Side-chain edits in a minibinder against a TIGR03757 family protein

The starting design is an 87-residue minibinder that rests two helices and its N-terminal loop against a largely helical surface of the target, a TIGR03757 family integrating conjugative element protein from Pseudomonadota.

Target sequence: MLNPFRTQSGPIRFPSAVASALCVALGLANQATSAAEVTVFTDRSVTLTSADNANVVHLDTAQEIEASLAADLPADPHRAQAIVQGRLQQGGWQLQRALASAWQGVADAWGLSVSTVPAVVVDRRYVIYGESDVARAEARIEAYRRAQP

Starting binder sequence: MNLSKFSEERLDRLIIIFSIQANQIIAVEKNSKDKEAKEKAKEMAPILLSQADTLIKVLEKSDPNLGKKLRKLYEEIKKKFEDRGLI

The two are predicted to dock like this:
């Protein structure tokens, strides 16, 4: 009853970054020289729209690669290790780079205290959850920023 | 997806995968006759360590026991890489 109409209706500031989200004074000079940095944390359960100019981070990729490497392993640890090693070799260094990049994405989301997806983050300070239309999320964050003293 | 819940079971699987990746890098450096393969292994060594270091720092803040477990593996792998000149 109370939760459906109050959740995800507008931008929220990071809980740990409330002061930083409200204190954007240092951004005044820098904003004159660059466009806002937009990052979207997402996974396969979400269909994003208008994301062409955003850095899209897929948080499920690391777990998907991990699951494919660990699928249907035998109980014998030596045989399981050989199978995983073979799968890693088959995927080559591109697979290992993809795994490292995917984990960096998860670490980035955690460092920003992102708790759910989709999460549209602007300038590492403002977040809106639950908005899969990235351009709309950006516009809502921009309207919020302009309303700040 | 709930990023605040990183299970010990998932970390154990990640530890196995990291160990195998590290052993693969070492094995190529040690045994390969292919210069290009050895160069790729040397390129990948710092990348693997950087991946682990980033995750350790995040985990240590949210779940110190899981962070310590991954840091133990990181230090073992780092020493092996240093001993072989991979980093």

All structures and binding outcomes here are computed, not measured. The binder's first helix runs from target Glu66 past Leu88 to Trp93, and its second returns along target Arg97, Trp103 and Trp110. Each trial is compared with the baseline, the best design up to that point.

Trial 1. Introducing phenylalanine 6 to histidine sharply decreases predicted affinity. Phe6, in the binder's N-terminal loop, lies against target Trp103. The variant has no reliable pose, so its contacts are unknown, but a smaller, more polar ring may be a poor partner for the indole.

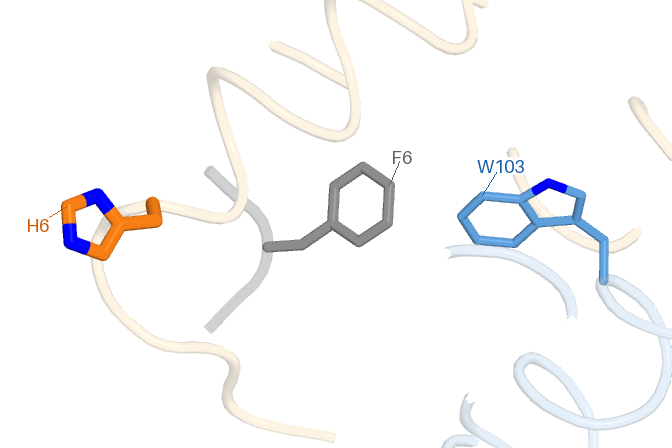
Phenylalanine 6 to histidine, overlaid on the earlier pose near target Trp103, with the old side chain gray, the new one orange and target residues blue. Dashes in these pictures mark polar contacts in a single prediction; only those that persist from model to model count as bonds in the text.

Trial 2. If arginine 10 to phenylalanine and isoleucine 17 to threonine are tested together, they should come out far behind the baseline. On the first helix, Arg10 forms a salt bridge with target Glu66 and touches Gln63 and Trp103, while Ile17 meets Glu66 and Leu69. The variant cannot be placed with confidence. Losing the charge pair, the hydrophobic bulk or both could be responsible.

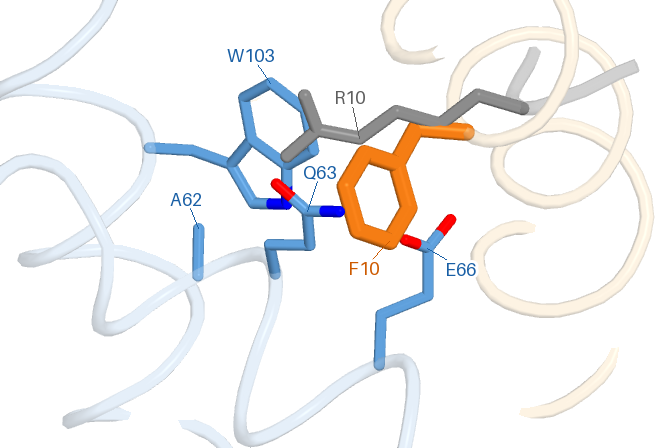
Arginine 10 to phenylalanine, overlaid on the earlier pose near target Gln63, Glu66 and Trp103.

Trial 3. With valine 58 changed to asparagine, predicted binding falls steeply. Val58, on the second helix, sits against target Ala107 and Trp110. No dependable complex emerges for the variant, plausibly because this nonpolar patch offers an amide little to replace its hydrogen bonds with water.

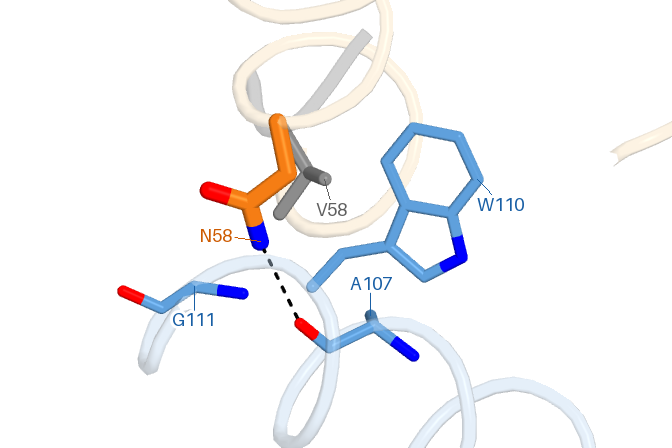
Valine 58 to asparagine, with target Ala107, Trp110 and Gly111.

Trial 4. Engineered into the baseline, serine 4 to arginine and lysine 40 to asparagine tighten predicted binding. In the loop, Ser4 has no consistent contact and Arg4 only grazes target Ser115. On the second helix, Asn40 keeps the lysine's contact with target Trp93 without placing a positive charge near Arg97. Reduced repulsion may help, although neither edit is tested alone. Both are carried forward.

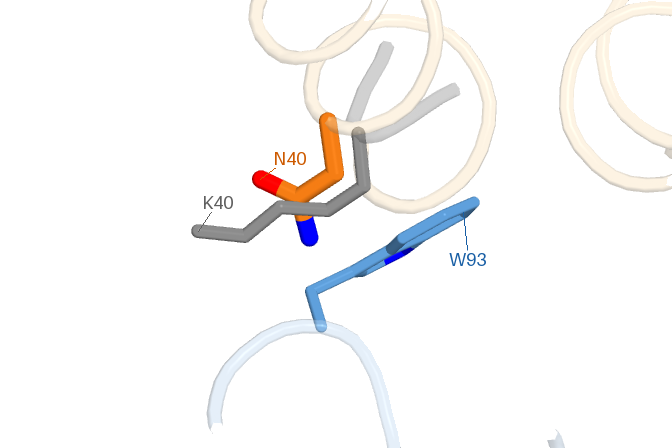
Lysine 40 to asparagine, with target Trp93.

Trial 5. With glutamine 51 to methionine in place, the binder is predicted to outperform the baseline. Gln51, on the second helix, touches only target Ala100 in the baseline, whereas Met51 also reaches Trp103 and Gln104. A flexible, nonpolar chain probably fits beside the indole better than an amide does, though contacts also shift along the first helix. Met51 is kept.

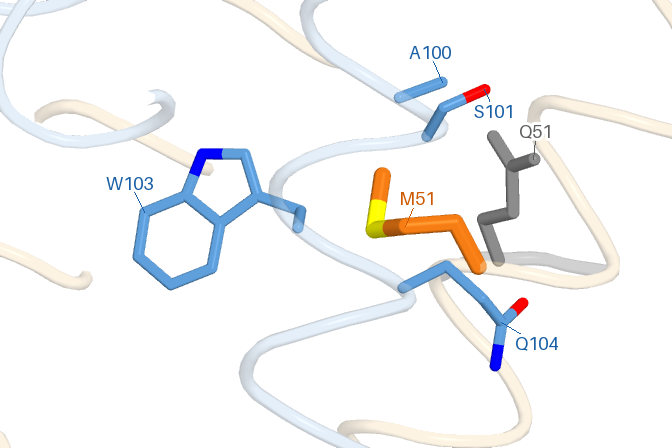
Glutamine 51 to methionine, with target Ala100, Trp103 and Gln104.

Trial 6. The isoleucine 20 to valine variant is predicted to bind about as well as the baseline. Val20, on the first helix, retains the contacts with target Val84, Gln85 and Leu88 and adds Gln81. The missing carbon appears dispensable, and Ile20 stays.

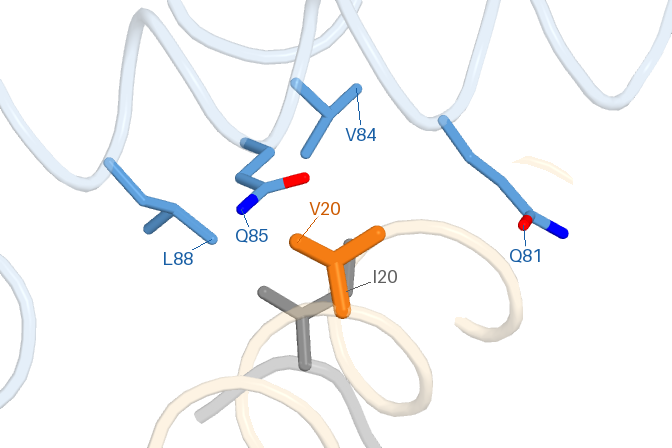
Isoleucine 20 to valine, with target Gln81, Val84, Gln85 and Leu88.

Trial 7. Introducing glutamine 24 to arginine with alanine 37 to lysine greatly lowers predicted affinity. Gln24, on the first helix, hydrogen-bonds to target Gln96, and Ala37, on the second, brushes Trp93. The variant's placement is uncertain. Two long, positive side chains may crowd this region or repel target Arg97, but their effects cannot be separated.

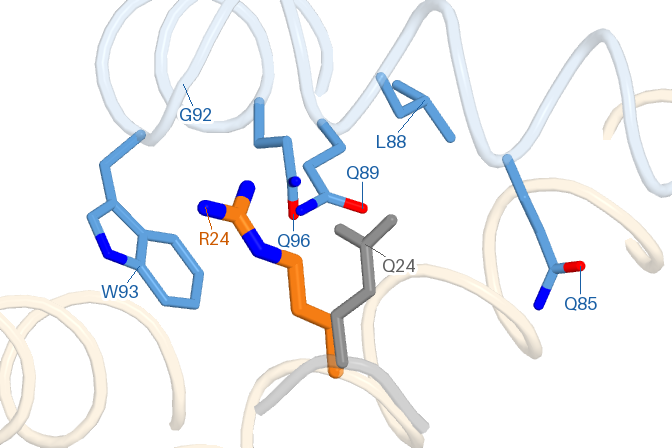
Glutamine 24 to arginine, with target Leu88, Trp93 and Gln96.

Trial 8. If isoleucine 17 to proline is tested, it should fall well short of the baseline. Ile17 now rests on target Leu88, and the variant yields no trustworthy pose. Proline lacks a backbone amide hydrogen, so it probably distorts the first helix as well as removing a hydrophobic contact.

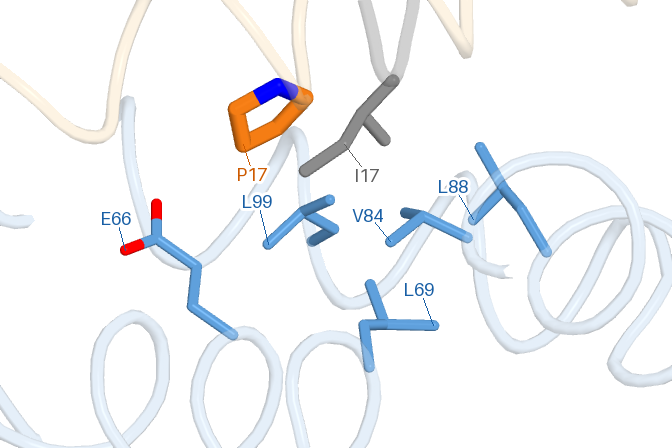
Isoleucine 17 to proline, with target Glu66, Leu69 and Leu88.

Trial 9. When methionine 44 is changed to tryptophan, predicted binding drops sharply. Met44 extends from the second helix to target Trp93, Gln96 and Arg97. The variant finds no convincing pose, which suggests that a rigid double ring cannot fit the space a flexible chain occupies.

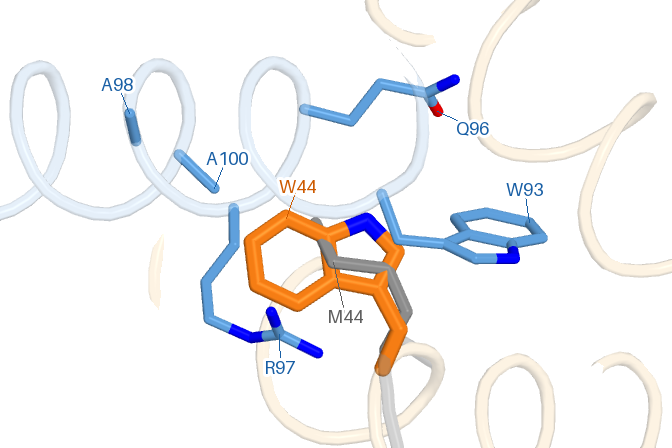
Methionine 44 to tryptophan, overlaid on the earlier pose near target Trp93, Gln96 and Arg97.

Trial 10. Built into the baseline, arginine 4 to asparagine and isoleucine 47 to valine preserve predicted binding. Residue 4 stays peripheral, skimming target Trp110 before and Trp110 and Ser115 after. On the second helix, Val47 trades the isoleucine's packing against target Arg97 for a faint contact with Ala100. Neither original side chain appears essential, and the baseline stands.

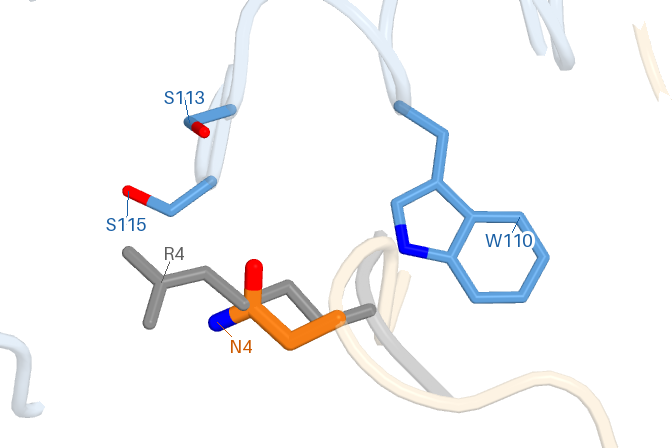
Arginine 4 to asparagine, with target Trp110 and Ser115.

Trial 11. With isoleucine 20 to leucine in place, the binder matches the baseline in predicted binding. Like valine, leucine keeps target Val84, Gln85 and Leu88 and adds Gln81. The site seems to accept aliphatic side chains however they branch, and Ile20 is retained.

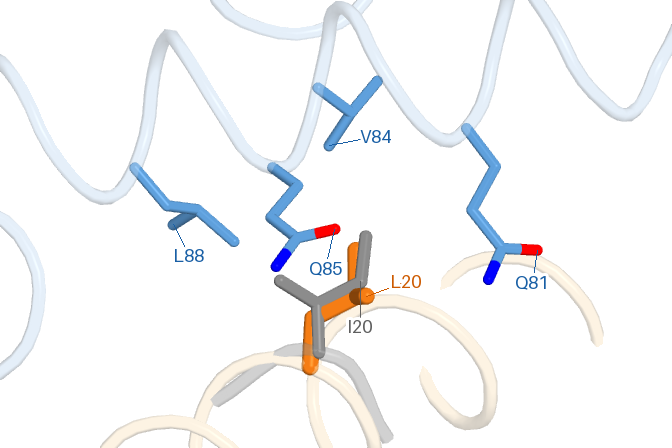
Isoleucine 20 to leucine, with target Gln81, Val84, Gln85 and Leu88.

Trial 12. The glutamine 21 to methionine variant is predicted to bind better. Gln21, on the first helix, touches target Gln96 and hydrogen-bonds to its backbone. Met21 gives up that bond but spans Leu88, Gln96 and Trp103, and binder Ile17 gains contact with Trp103 as Arg10 loses it. Nonpolar packing here seems worth more than the hydrogen bond. Met21 joins the baseline.

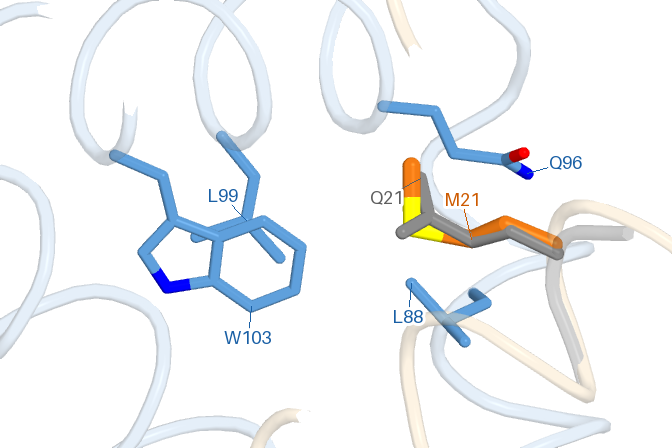
Glutamine 21 to methionine, with target Leu88, Gln96 and Trp103.

Trial 13. Introducing methionine 1 to alanine with methionine 21 to phenylalanine greatly decreases predicted affinity. The terminal residue has only glancing contacts in either form. Phe21 keeps the methionine's partners and adds target Leu99, but binder Arg10, Ile16 and Ile17 lose target Glu66, Gln81 and Leu88, respectively, as other contacts form. The ring may displace the first helix, although an effect of Ala1 cannot be excluded.

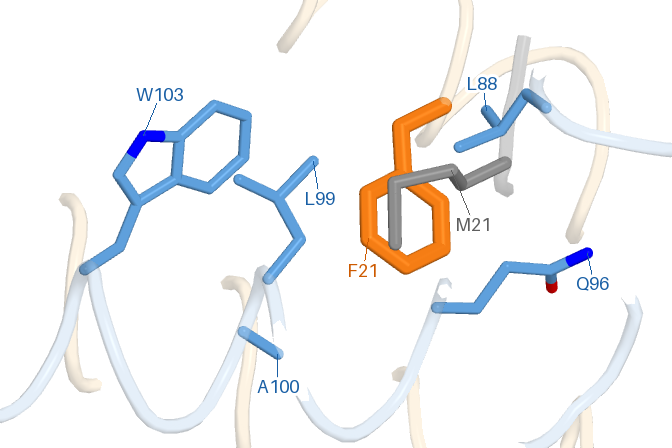
Methionine 21 to phenylalanine, with target Leu88, Gln96, Leu99 and Trp103.

Trial 14. If leucine 3 to isoleucine and glutamate 43 to aspartate are tested, they should come out level with the baseline. Leu3 contacts target Leu59 and Val114, whereas Ile3 merely brushes Trp110. On the second helix, either acid makes only marginal contact with target Arg97. The loop's packing at residue 3 appears to contribute little, and neither edit is kept.

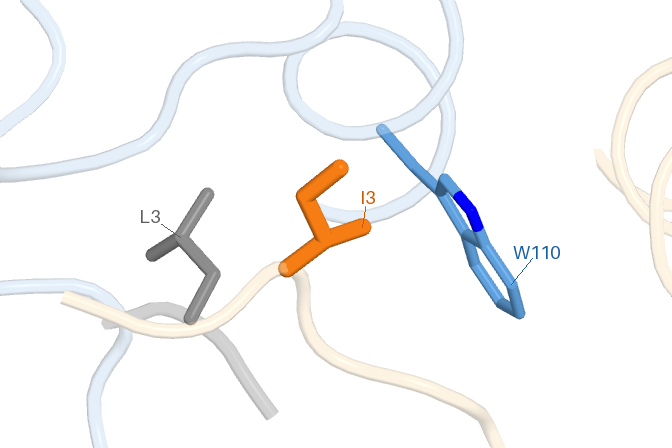
Leucine 3 to isoleucine near target Trp110, with the old binder overlaid on the new pose.

Trial 15. When methionine 44 is changed to serine, predicted binding goes down. Ser44 still touches target Trp93 and Arg97 and gains a hydrogen bond to Arg97, but it loses Gln96, and binder Gln24 loses Trp93. The new bond apparently does not repay the lost packing. With the tryptophan result, this points to a need for a medium-sized, flexible side chain.

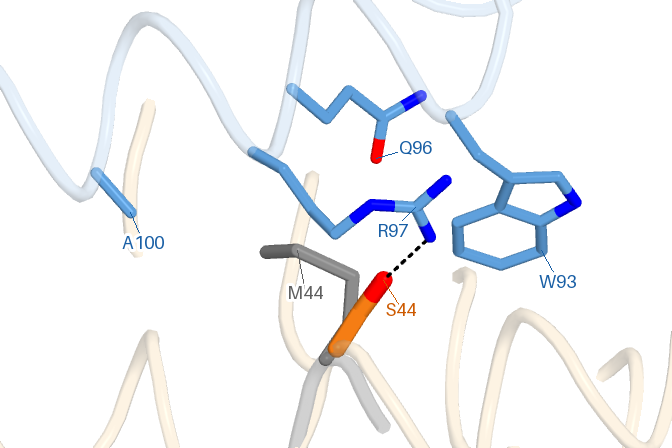
Methionine 44 to serine, with target Trp93, Gln96 and Arg97.

Trial 16. Engineered into the baseline, alanine 37 to glutamate and asparagine 40 to lysine leave predicted binding about the same. Glu37 turns a slight contact with target Trp93 into packing and a hydrogen bond, and residue 40 touches Trp93 in both forms. Lysine is therefore tolerated here, perhaps because the glutamate offsets its charge. Neither edit is adopted.

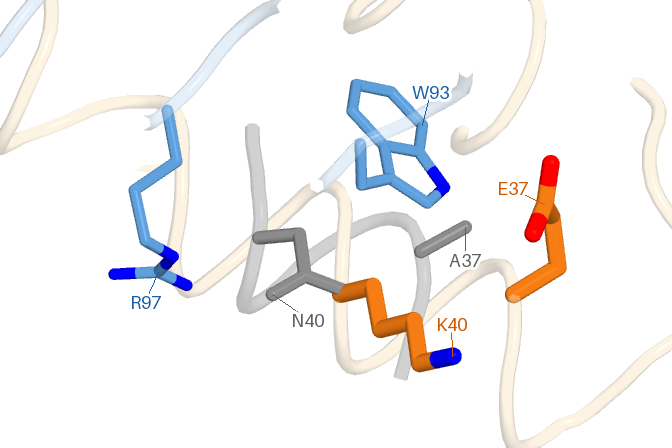
Asparagine 40 to lysine and alanine 37 to glutamate, with target Trp93 and Arg97.

Trial 17. With methionine 51 to tyrosine and valine 58 to serine in place, the binder is predicted to underperform the baseline by a wide margin. Tyr51 keeps target Trp103 but loses both the packing and the backbone hydrogen bond with Gln104. Ser58 no longer holds Trp110, and contacts along the first helix rearrange. Either edit could be responsible, though the result echoes that of polar Asn58.

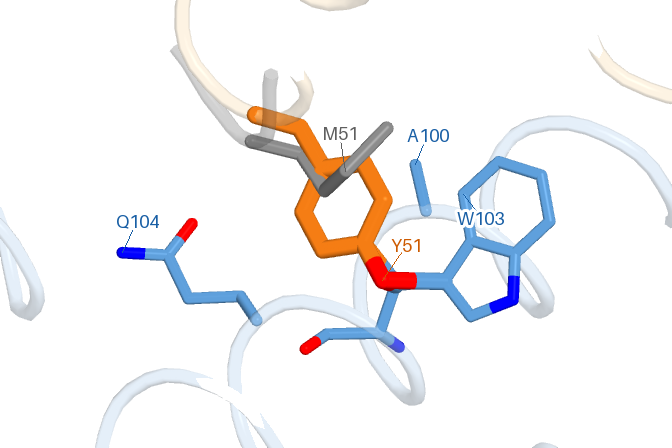
Methionine 51 to tyrosine, with target Ala100, Trp103 and Gln104.

The best design is the one from trial 12, which carries serine 4 to arginine, glutamine 21 to methionine, lysine 40 to asparagine and glutamine 51 to methionine. It is predicted to bind far better than the starting design, with a confidently modelled interface.

Final binder sequence: MNLRKFSEERLDRLIIIFSIMANQIIAVEKNSKDKEAKENAKEMAPILLSMADTLIKVLEKSDPNLGKKLRKLYEEIKKKFEDRGLI

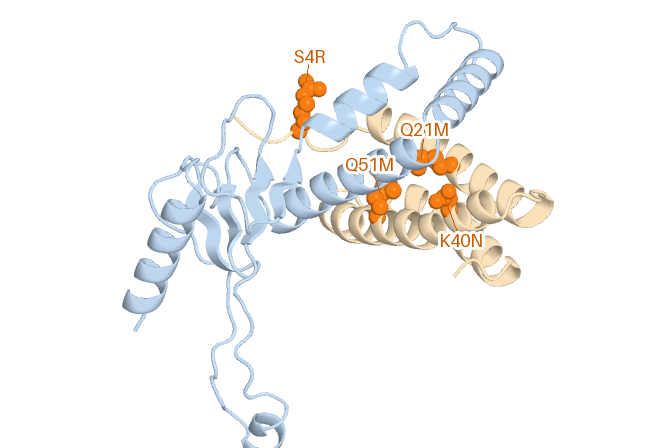
The final complex, with the target pale blue, the binder pale orange and side chains that differ from the start as orange spheres.

The predictions favor a binder that covers target Leu88, Trp93, Trp103 and Trp110 with well-fitted nonpolar side chains. Methionine is preferred to glutamine at binder positions 21 and 51, both beside target Trp103, and to serine or tryptophan at 44, beside Trp93. The results also favor keeping the aromatic Phe6, the helix-compatible, hydrophobic Ile17 and the nonpolar Val58. Binder Arg10, paired with target Glu66, and Gln24, bonded to target Gln96, seem worth retaining, though each is changed only alongside another edit. Position 20 accepts isoleucine, valine or leucine, and positions 3, 4, 43 and 47 tolerate the paired edits tried.

The predictions disfavor proline within the first helix, polar residues at 6 and 58, and a large ring at 44. On the weaker evidence of paired edits, they also disfavor rings at 21 and 51 and unbalanced positive charge near target Arg97.